The target is a DUF4168 domain-containing protein from an unclassified Acidithiobacillus.

Target sequence: MAFAAMSPSPGMQSGQGQPTQPSMQEPPAPSSVGHVNAQEMKNFAASVKEIQPINQHVQAIAANKSLSKEQKQEKVRSYGKQAMAILSEHHLTPDEYNSLIHKAETDPSFAKRANAEIQKIG

Starting binder: SSEEEIEDEIQLIEFLIILVRQQMLFFTLRFLENGGGNPDEFEEEMEEYREKVRKLERKLRRAKAKAKRN

Structure prediction before any mutation:
């Protein structure tokens, strides 16, 4: 059994079967993310744009030393309700929205499409 | 009540995941607009975001499991 110092890149399977598929190992998003048509893309882009200022407000709340912990929690919860209403207005559940974001992370072509729609809104 | 608190926890965690994923989206878009930039730096910071999301997703699963028991 000669272990040849073959190149570090393995030219062979590990022979172990189970752990051989890691590189695309993001568990797939829920199947609701399969095909994204033009209207779904516009709804997604609008949601991204409308939630962006909410994210900025939440960050400002977290950094505001004049607010008590209870005041911060109440304000953040209120922004959460607004964000959920925005998603509902654009026909997205939280799971669908998060799956589309994840798709943009792993699919550069989708990310570029989404960015184009986001830029159209201004 | 305990059921009301669990529901509030679920909604808050779902919202926090939305916010972190939006930060990840804009980070990804900026990287692509800059012609790719430094991929090692991109992957390093993206992994920090992924760790935040994984932590929140575990909390969400636990909160949802508590809701099912009731």

All structures and binding effects here are model predictions, and experiments might show something different.

## Positions 21 and 57

Does mutating the binder's arginine 21 to tyrosine and glutamate 57 to lysine sacrifice binding strength? No, predicted strength improves greatly, and this mutant becomes the parent. Tyr21 packs against the target's Asn98 and Ile101 as arginine did, perhaps more snugly with its flat ring, while Lys57 only grazes the target's Gln25. The binder shifts, and its Gln22 gains a hydrogen bond to the target's Tyr97. Either mutation could be responsible.

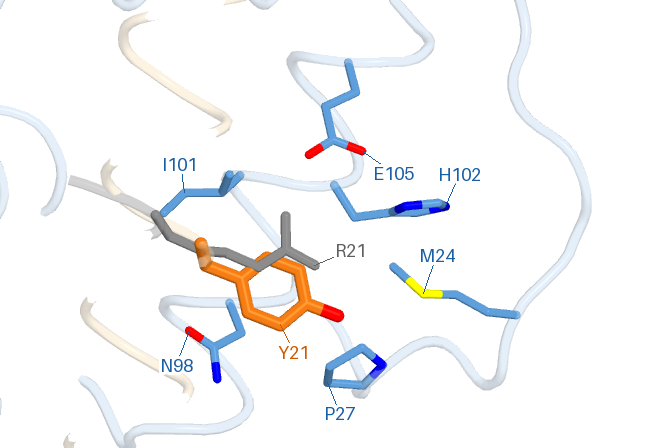
Arginine 21 to tyrosine near the target's Asn98 and Ile101, with the old side chain gray, the new one orange and target residues blue. The close-ups each come from a single predicted structure, whose polar contacts are dashed; the text follows the consensus of the predictions, so the two can differ.

## Positions 14, 18 and 23

Are glutamate 14 to lysine, isoleucine 18 to valine and glutamine 23 to asparagine bad news for binding? No, good news: predicted binding rises, and all three pass into the new parent. Lys14 still just brushes the target's Met84. Val18 loses Met84 but keeps Pro94 and Tyr97, and Asn23 retains the hydrogen bond to Asn55. The binder shifts and its Leu19 loses a backbone hydrogen bond to Asn55, so the contacts don't explain the gain.

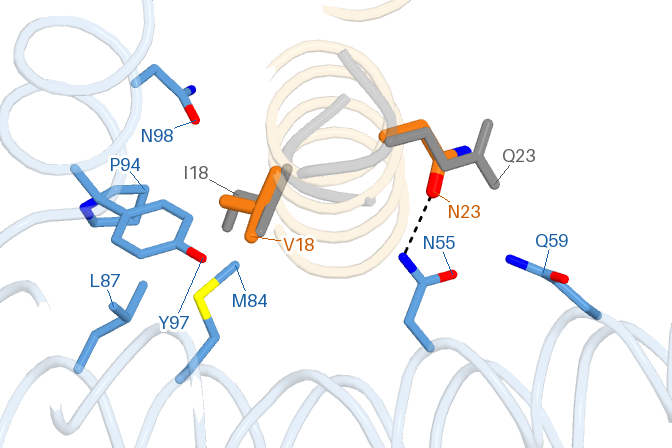
Isoleucine 18 to valine and glutamine 23 to asparagine, with the target's Asn55, Pro94 and Tyr97.

## Positions 22 and 32

Would swapping the parent for a mutant with glutamine 22 to histidine and leucine 32 to isoleucine improve binding? No, the predicted change is lateral, so the parent stays. Gln22 hydrogen-bonds to the target's Val48 backbone, Asn55 and Tyr97. In a shifted pose, His22 keeps the Tyr97 bond, adds one to Gln52 and packs along Val48, Ile51, Gln52 and Asn55, apparently a fair trade. Ile32 settles against the target's Lys112.

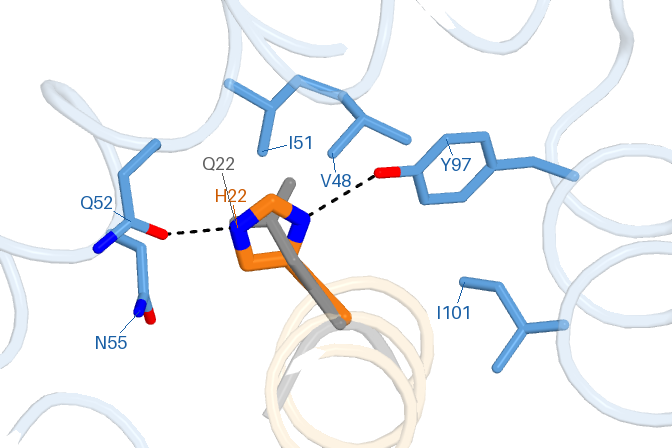
Glutamine 22 to histidine near the target's Gln52 and Tyr97, with the old binder overlaid on the new pose.

## Positions 21, 22 and 29

Consider tyrosine 21 to aspartate, glutamine 22 to asparagine and leucine 29 to methionine. Do they raise, lower or preserve binding? They lower predicted binding sharply. The binder docks differently: Asp21 leaves the target's Asn98 and Ile101, Asn22 makes only glancing contacts, and Met29 moves from Ala111 and Asn115 to Gly80. The shorter side chains at 21 and 22 may be unable to hold the original pose.

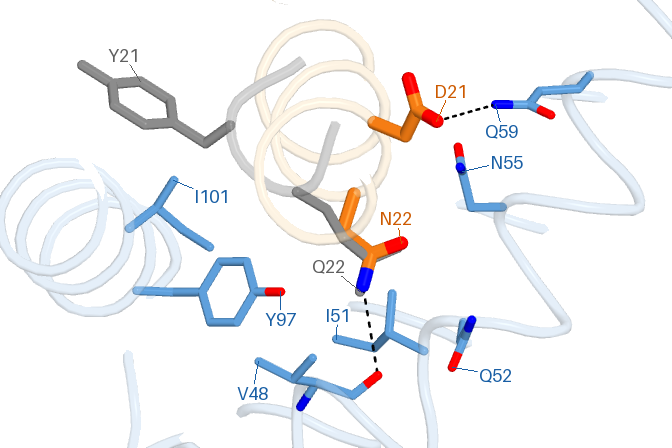
Glutamine 22 to asparagine and tyrosine 21 to aspartate, with the target's Asn55, Tyr97 and Ile101.

## Positions 8 and 22

Do aspartate 8 to alanine and glutamine 22 to histidine cost binding strength? No, predicted strength is preserved, and the parent stays. His22 repeats its earlier contacts. Ala8 packs on the target's Arg77 just as aspartate did, suggesting that the negative charge there contributes little.

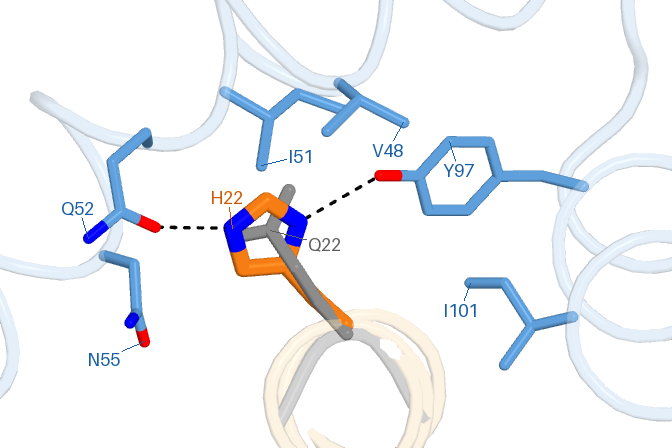
Glutamine 22 to histidine beside the target's Val48, Gln52 and Tyr97, with the old binder laid onto the new pose.

## Back to positions 22 and 32

Are glutamine 22 to tryptophan and leucine 32 to methionine bad news? Yes, predicted binding suffers badly. Trp22 keeps the bond to the target's Val48 backbone but loses those to Asn55 and Tyr97, while Met32 packs on Ala111. The binder shifts and its Phe26 comes off the target's Val48 and Gln52, possibly displaced by the bulky indole.

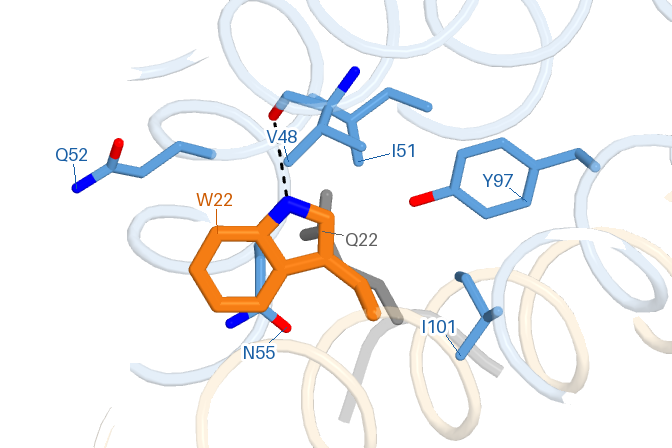
Glutamine 22 to tryptophan among the target's Val48, Ile51, Gln52 and Asn55.

## Positions 22, 29 and 38

Would glutamine 22 to histidine, leucine 29 to asparagine and asparagine 38 to glycine improve on the parent? No, they are a predicted setback. Leu29 packed on the target's Ala111 and Asn115, whereas polar Asn29 only skims Asn115 in a shifted pose. Histidine has been tolerated twice and loop position 38 makes no steady contact, so the lost leucine is the likeliest cause.

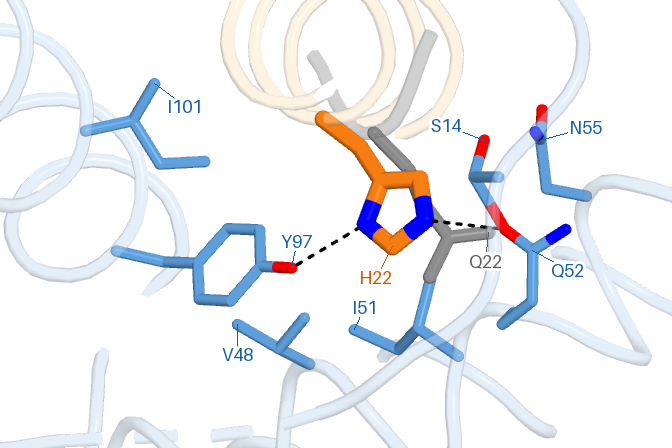
Glutamine 22 to histidine with the target's Ile51, Gln52, Asn55 and Tyr97.

## Positions 28 and 64

Take threonine 28 to isoleucine and lysine 64 to glutamine. Does binding rise, fall or hold? It holds in the prediction, and the parent stays. The binder shifts and Ile28 packs on the target's Ala104 and Glu105, which threonine only brushed, yet the extra contact brings no evident benefit. Position 64, on the second helix, stays clear of the target.

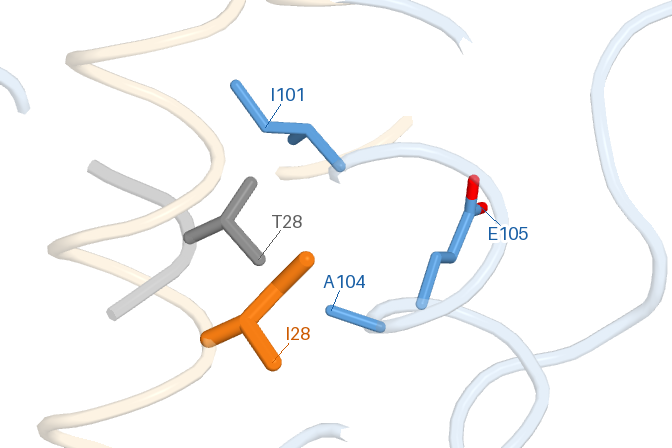
Threonine 28 to isoleucine beside the target's Ala104 and Glu105.

## Positions 29 and 32

Do leucine 29 to alanine and leucine 32 to isoleucine sacrifice strength? Yes, a great deal of predicted strength. Both residues end up grazing the target's N-terminal stretch, and the binder's Glu33 loses its hydrogen bond to the target's Asn115. Since Ile32 was tolerated earlier, alanine is probably too small to anchor this end of the helix.

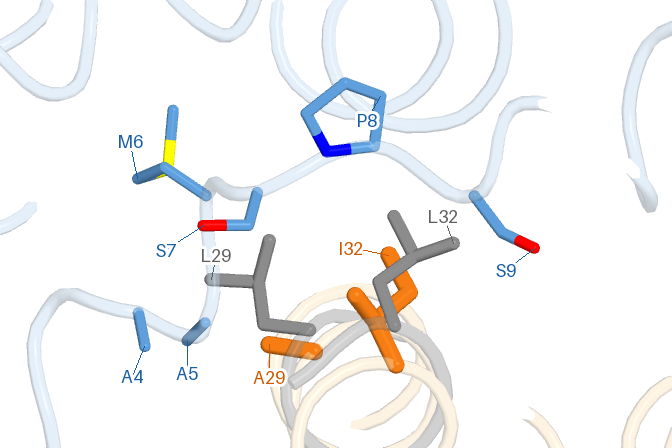
Leucine 29 to alanine and leucine 32 to isoleucine near the target's Ala4, Ser7 and Ser9, with the old binder overlaid on the new pose.

## Positions 12, 32 and 37

Are leucine 12 to glutamine, leucine 32 to glutamine and glycine 37 to alanine bad news? No, the predicted news is neutral, and the parent stays. Gln12 trades packing on the target's Val76 for packing and a backbone hydrogen bond at Arg77. Gln32 touches the target only lightly, and Ala37 has no steady contact. These edge positions seem forgiving.

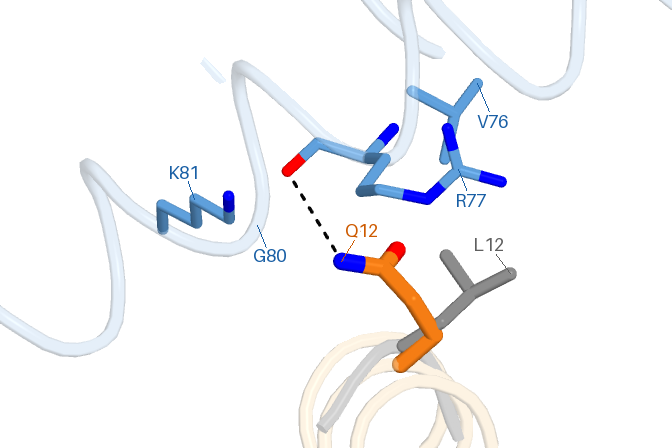
Leucine 12 to glutamine near the target's Val76 and Arg77.

## Positions 15, 26 and 39

Would phenylalanine 15 to alanine, phenylalanine 26 to tyrosine and proline 39 to aspartate make a better binder? No, they are a large predicted setback. Phe15 fills a pocket formed by the target's Ile54, Val58, Val76, Tyr79, Gly80 and Ala83, while Ala15 reaches only Gly80 and Met84. The binder shifts and its Gln22 loses the Asn55 bond. Tyr26 keeps its partners and Asp39 has none, which points to the emptied pocket.

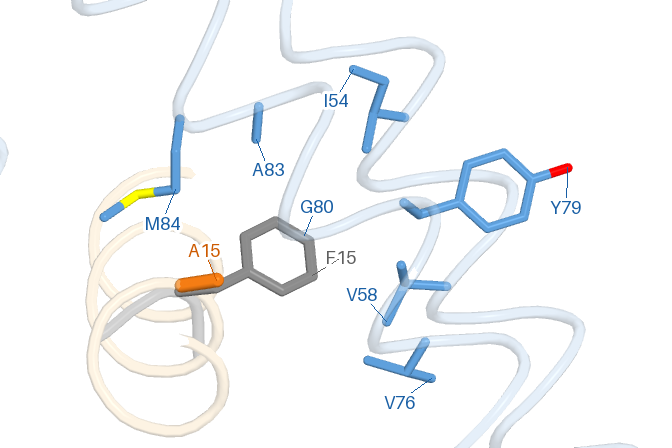
Phenylalanine 15 to alanine among the target's Ile54, Val58, Val76 and Tyr79.

## Positions 19, 26 and 33

Consider leucine 19 to glutamine, phenylalanine 26 to threonine and glutamate 33 to leucine. Which way does binding go? Far down, the model predicts. Gln19 loses the target's Val58, Thr26 loses Val48 and Gln52, and Leu33 cannot hydrogen-bond to Asn115. The binder's Gln22 also gives up its Asn55 bond. With so much removed, no single mutation can take the blame.

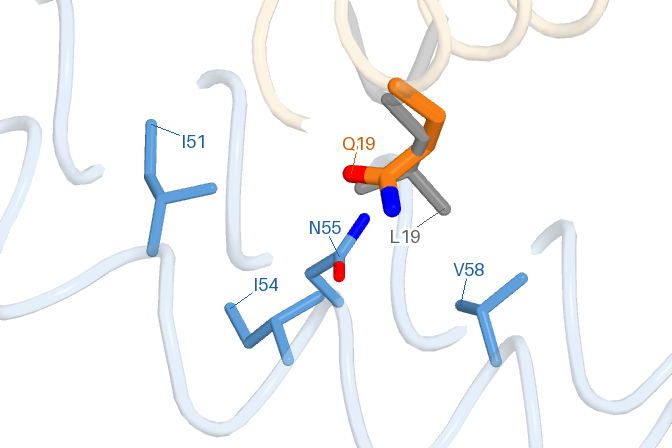
Leucine 19 to glutamine beside the target's Asn55 and Val58.

## Positions 22, 29 and 37

Do glutamine 22 to arginine, leucine 29 to aspartate and glycine 37 to aspartate sacrifice strength? Yes, predicted strength collapses. The model cannot place this binder reliably, so there are no new contacts to read. Charges at the closely packed positions 22 and 29 may be costly to bury.

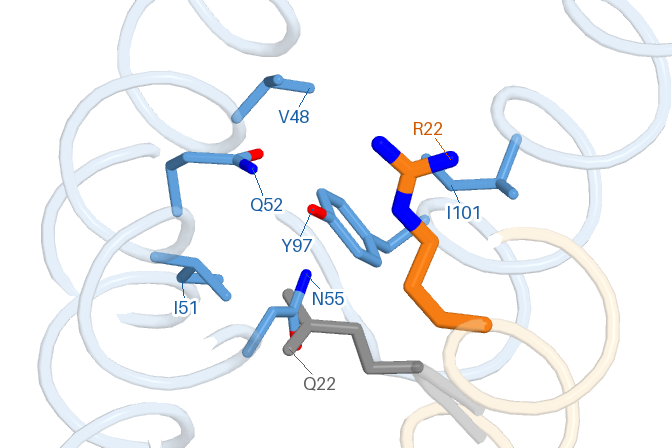
Glutamine 22 to arginine, with the target's Val48, Asn55 and Tyr97.

## Positions 15, 25 and 46

Are phenylalanine 15 to tyrosine, leucine 25 to phenylalanine and methionine 46 to leucine bad news? Yes, predicted binding suffers heavily. Tyr15 loses the target's Ile54 and Tyr79, perhaps because its hydroxyl suits the greasy pocket poorly. Phe25 keeps Val48 and Ile101 and reaches further, including to Phe44 and Ile118, though that could mean crowding. Leu46 still packs on the target's Glu105.

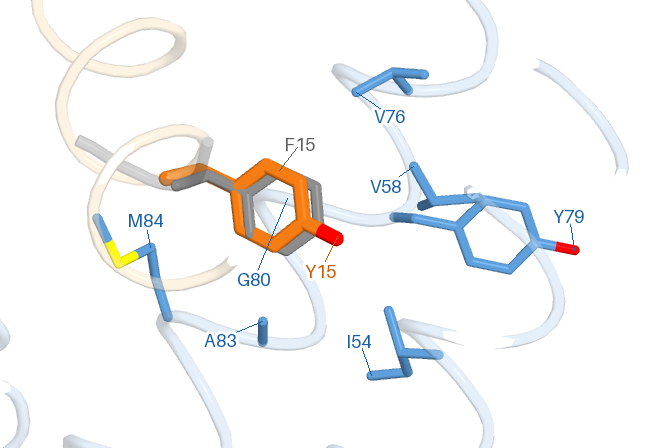
Phenylalanine 15 to tyrosine among the target's Ile54, Val58, Tyr79 and Met84.

## Positions 19 and 28

Would leucine 19 to threonine and threonine 28 to valine improve on the parent? No, the model predicts a large setback. In a shifted pose, Thr19 keeps the target's Asn55 but loses Val58, as glutamine did. Val28 packs on the target's Glu105, and because isoleucine was tolerated there, position 19 is the stronger suspect.

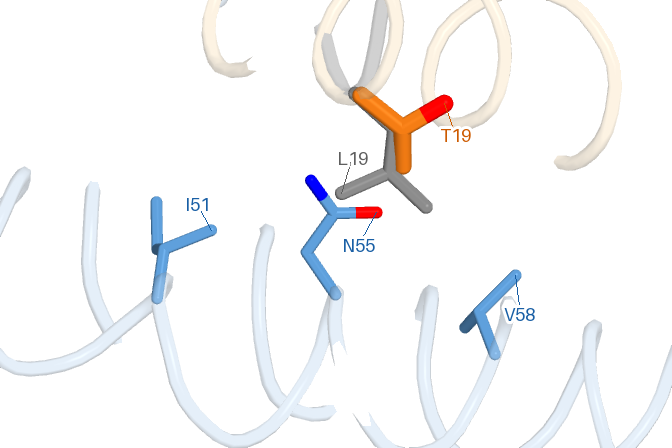
Leucine 19 to threonine near the target's Asn55 and Val58.

## Positions 14, 15 and 18

Take lysine 14 to methionine, phenylalanine 15 to serine and valine 18 to leucine. Do they raise, lower or preserve binding? They lower predicted binding steeply. Met14 packs on the target's Met84, and Leu18 trades Pro94 for Ala83 and Leu87. Small, polar Ser15 only skims the pocket, and the binder's Gln22 again loses its Asn55 bond. Packing nearby apparently cannot replace the ring.

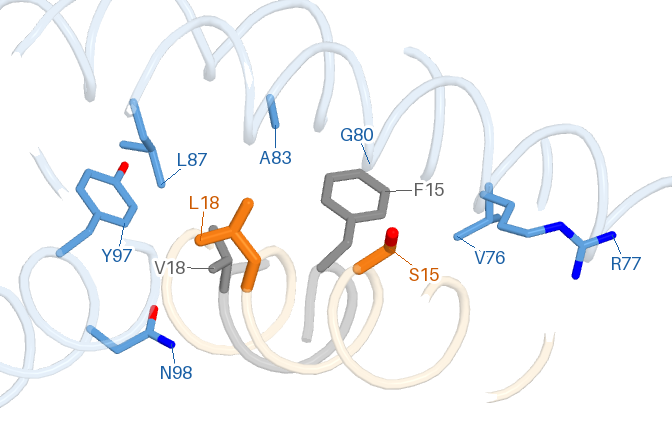
Phenylalanine 15 to serine and valine 18 to leucine, with the target's Val76, Gly80, Leu87 and Tyr97.

## What this target wants

The best design is the second mutant, predicted to bind far better than the start, with a confidently modelled interface. It carries Lys14, Val18, Tyr21, Asn23 and Lys57.

Final binder: SSEEEIEDEIQLIKFLIVLVYQNMLFFTLRFLENGGGNPDEFEEEMEEYREKVRKLKRKLRRAKAKAKRN

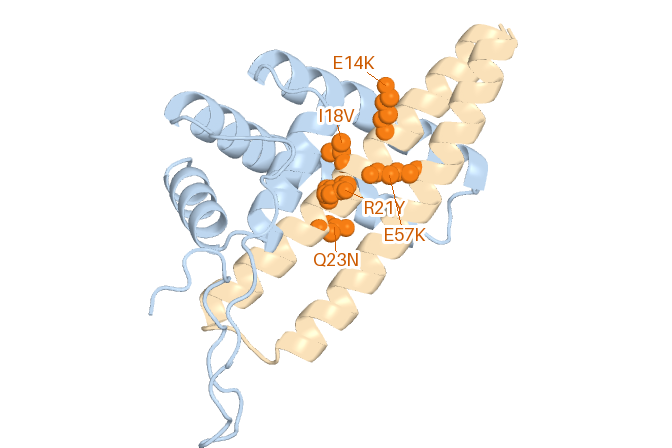
The final complex, with the target pale blue, the binder pale orange and side chains that differ from the start as orange spheres.

The predictions favor a row of hydrophobic side chains along the binder's first helix, though every mutation was tested alongside others. Phe15 fills the target's pocket around Ile54 and Val76, Leu19 covers Val58, Leu25 and Phe26 meet Val48, and Leu29 rests on Ala111 and Asn115. Val18 and Tyr21 pack along the target's stretch from Pro94 to Ile101.

Position 22 appears to want a medium-sized, neutral hydrogen bonder, either glutamine or histidine. The binder's Asn23 and Glu33 bond to the target's Asn55 and Asn115, and its Arg50 forms a salt bridge with Glu105. Positions 8, 12, 28 and 32 allow some variation.

The predictions argue against shrinking or adding polarity at 15, 19 and 29, and against a shorter, much bulkier or charged residue at 22.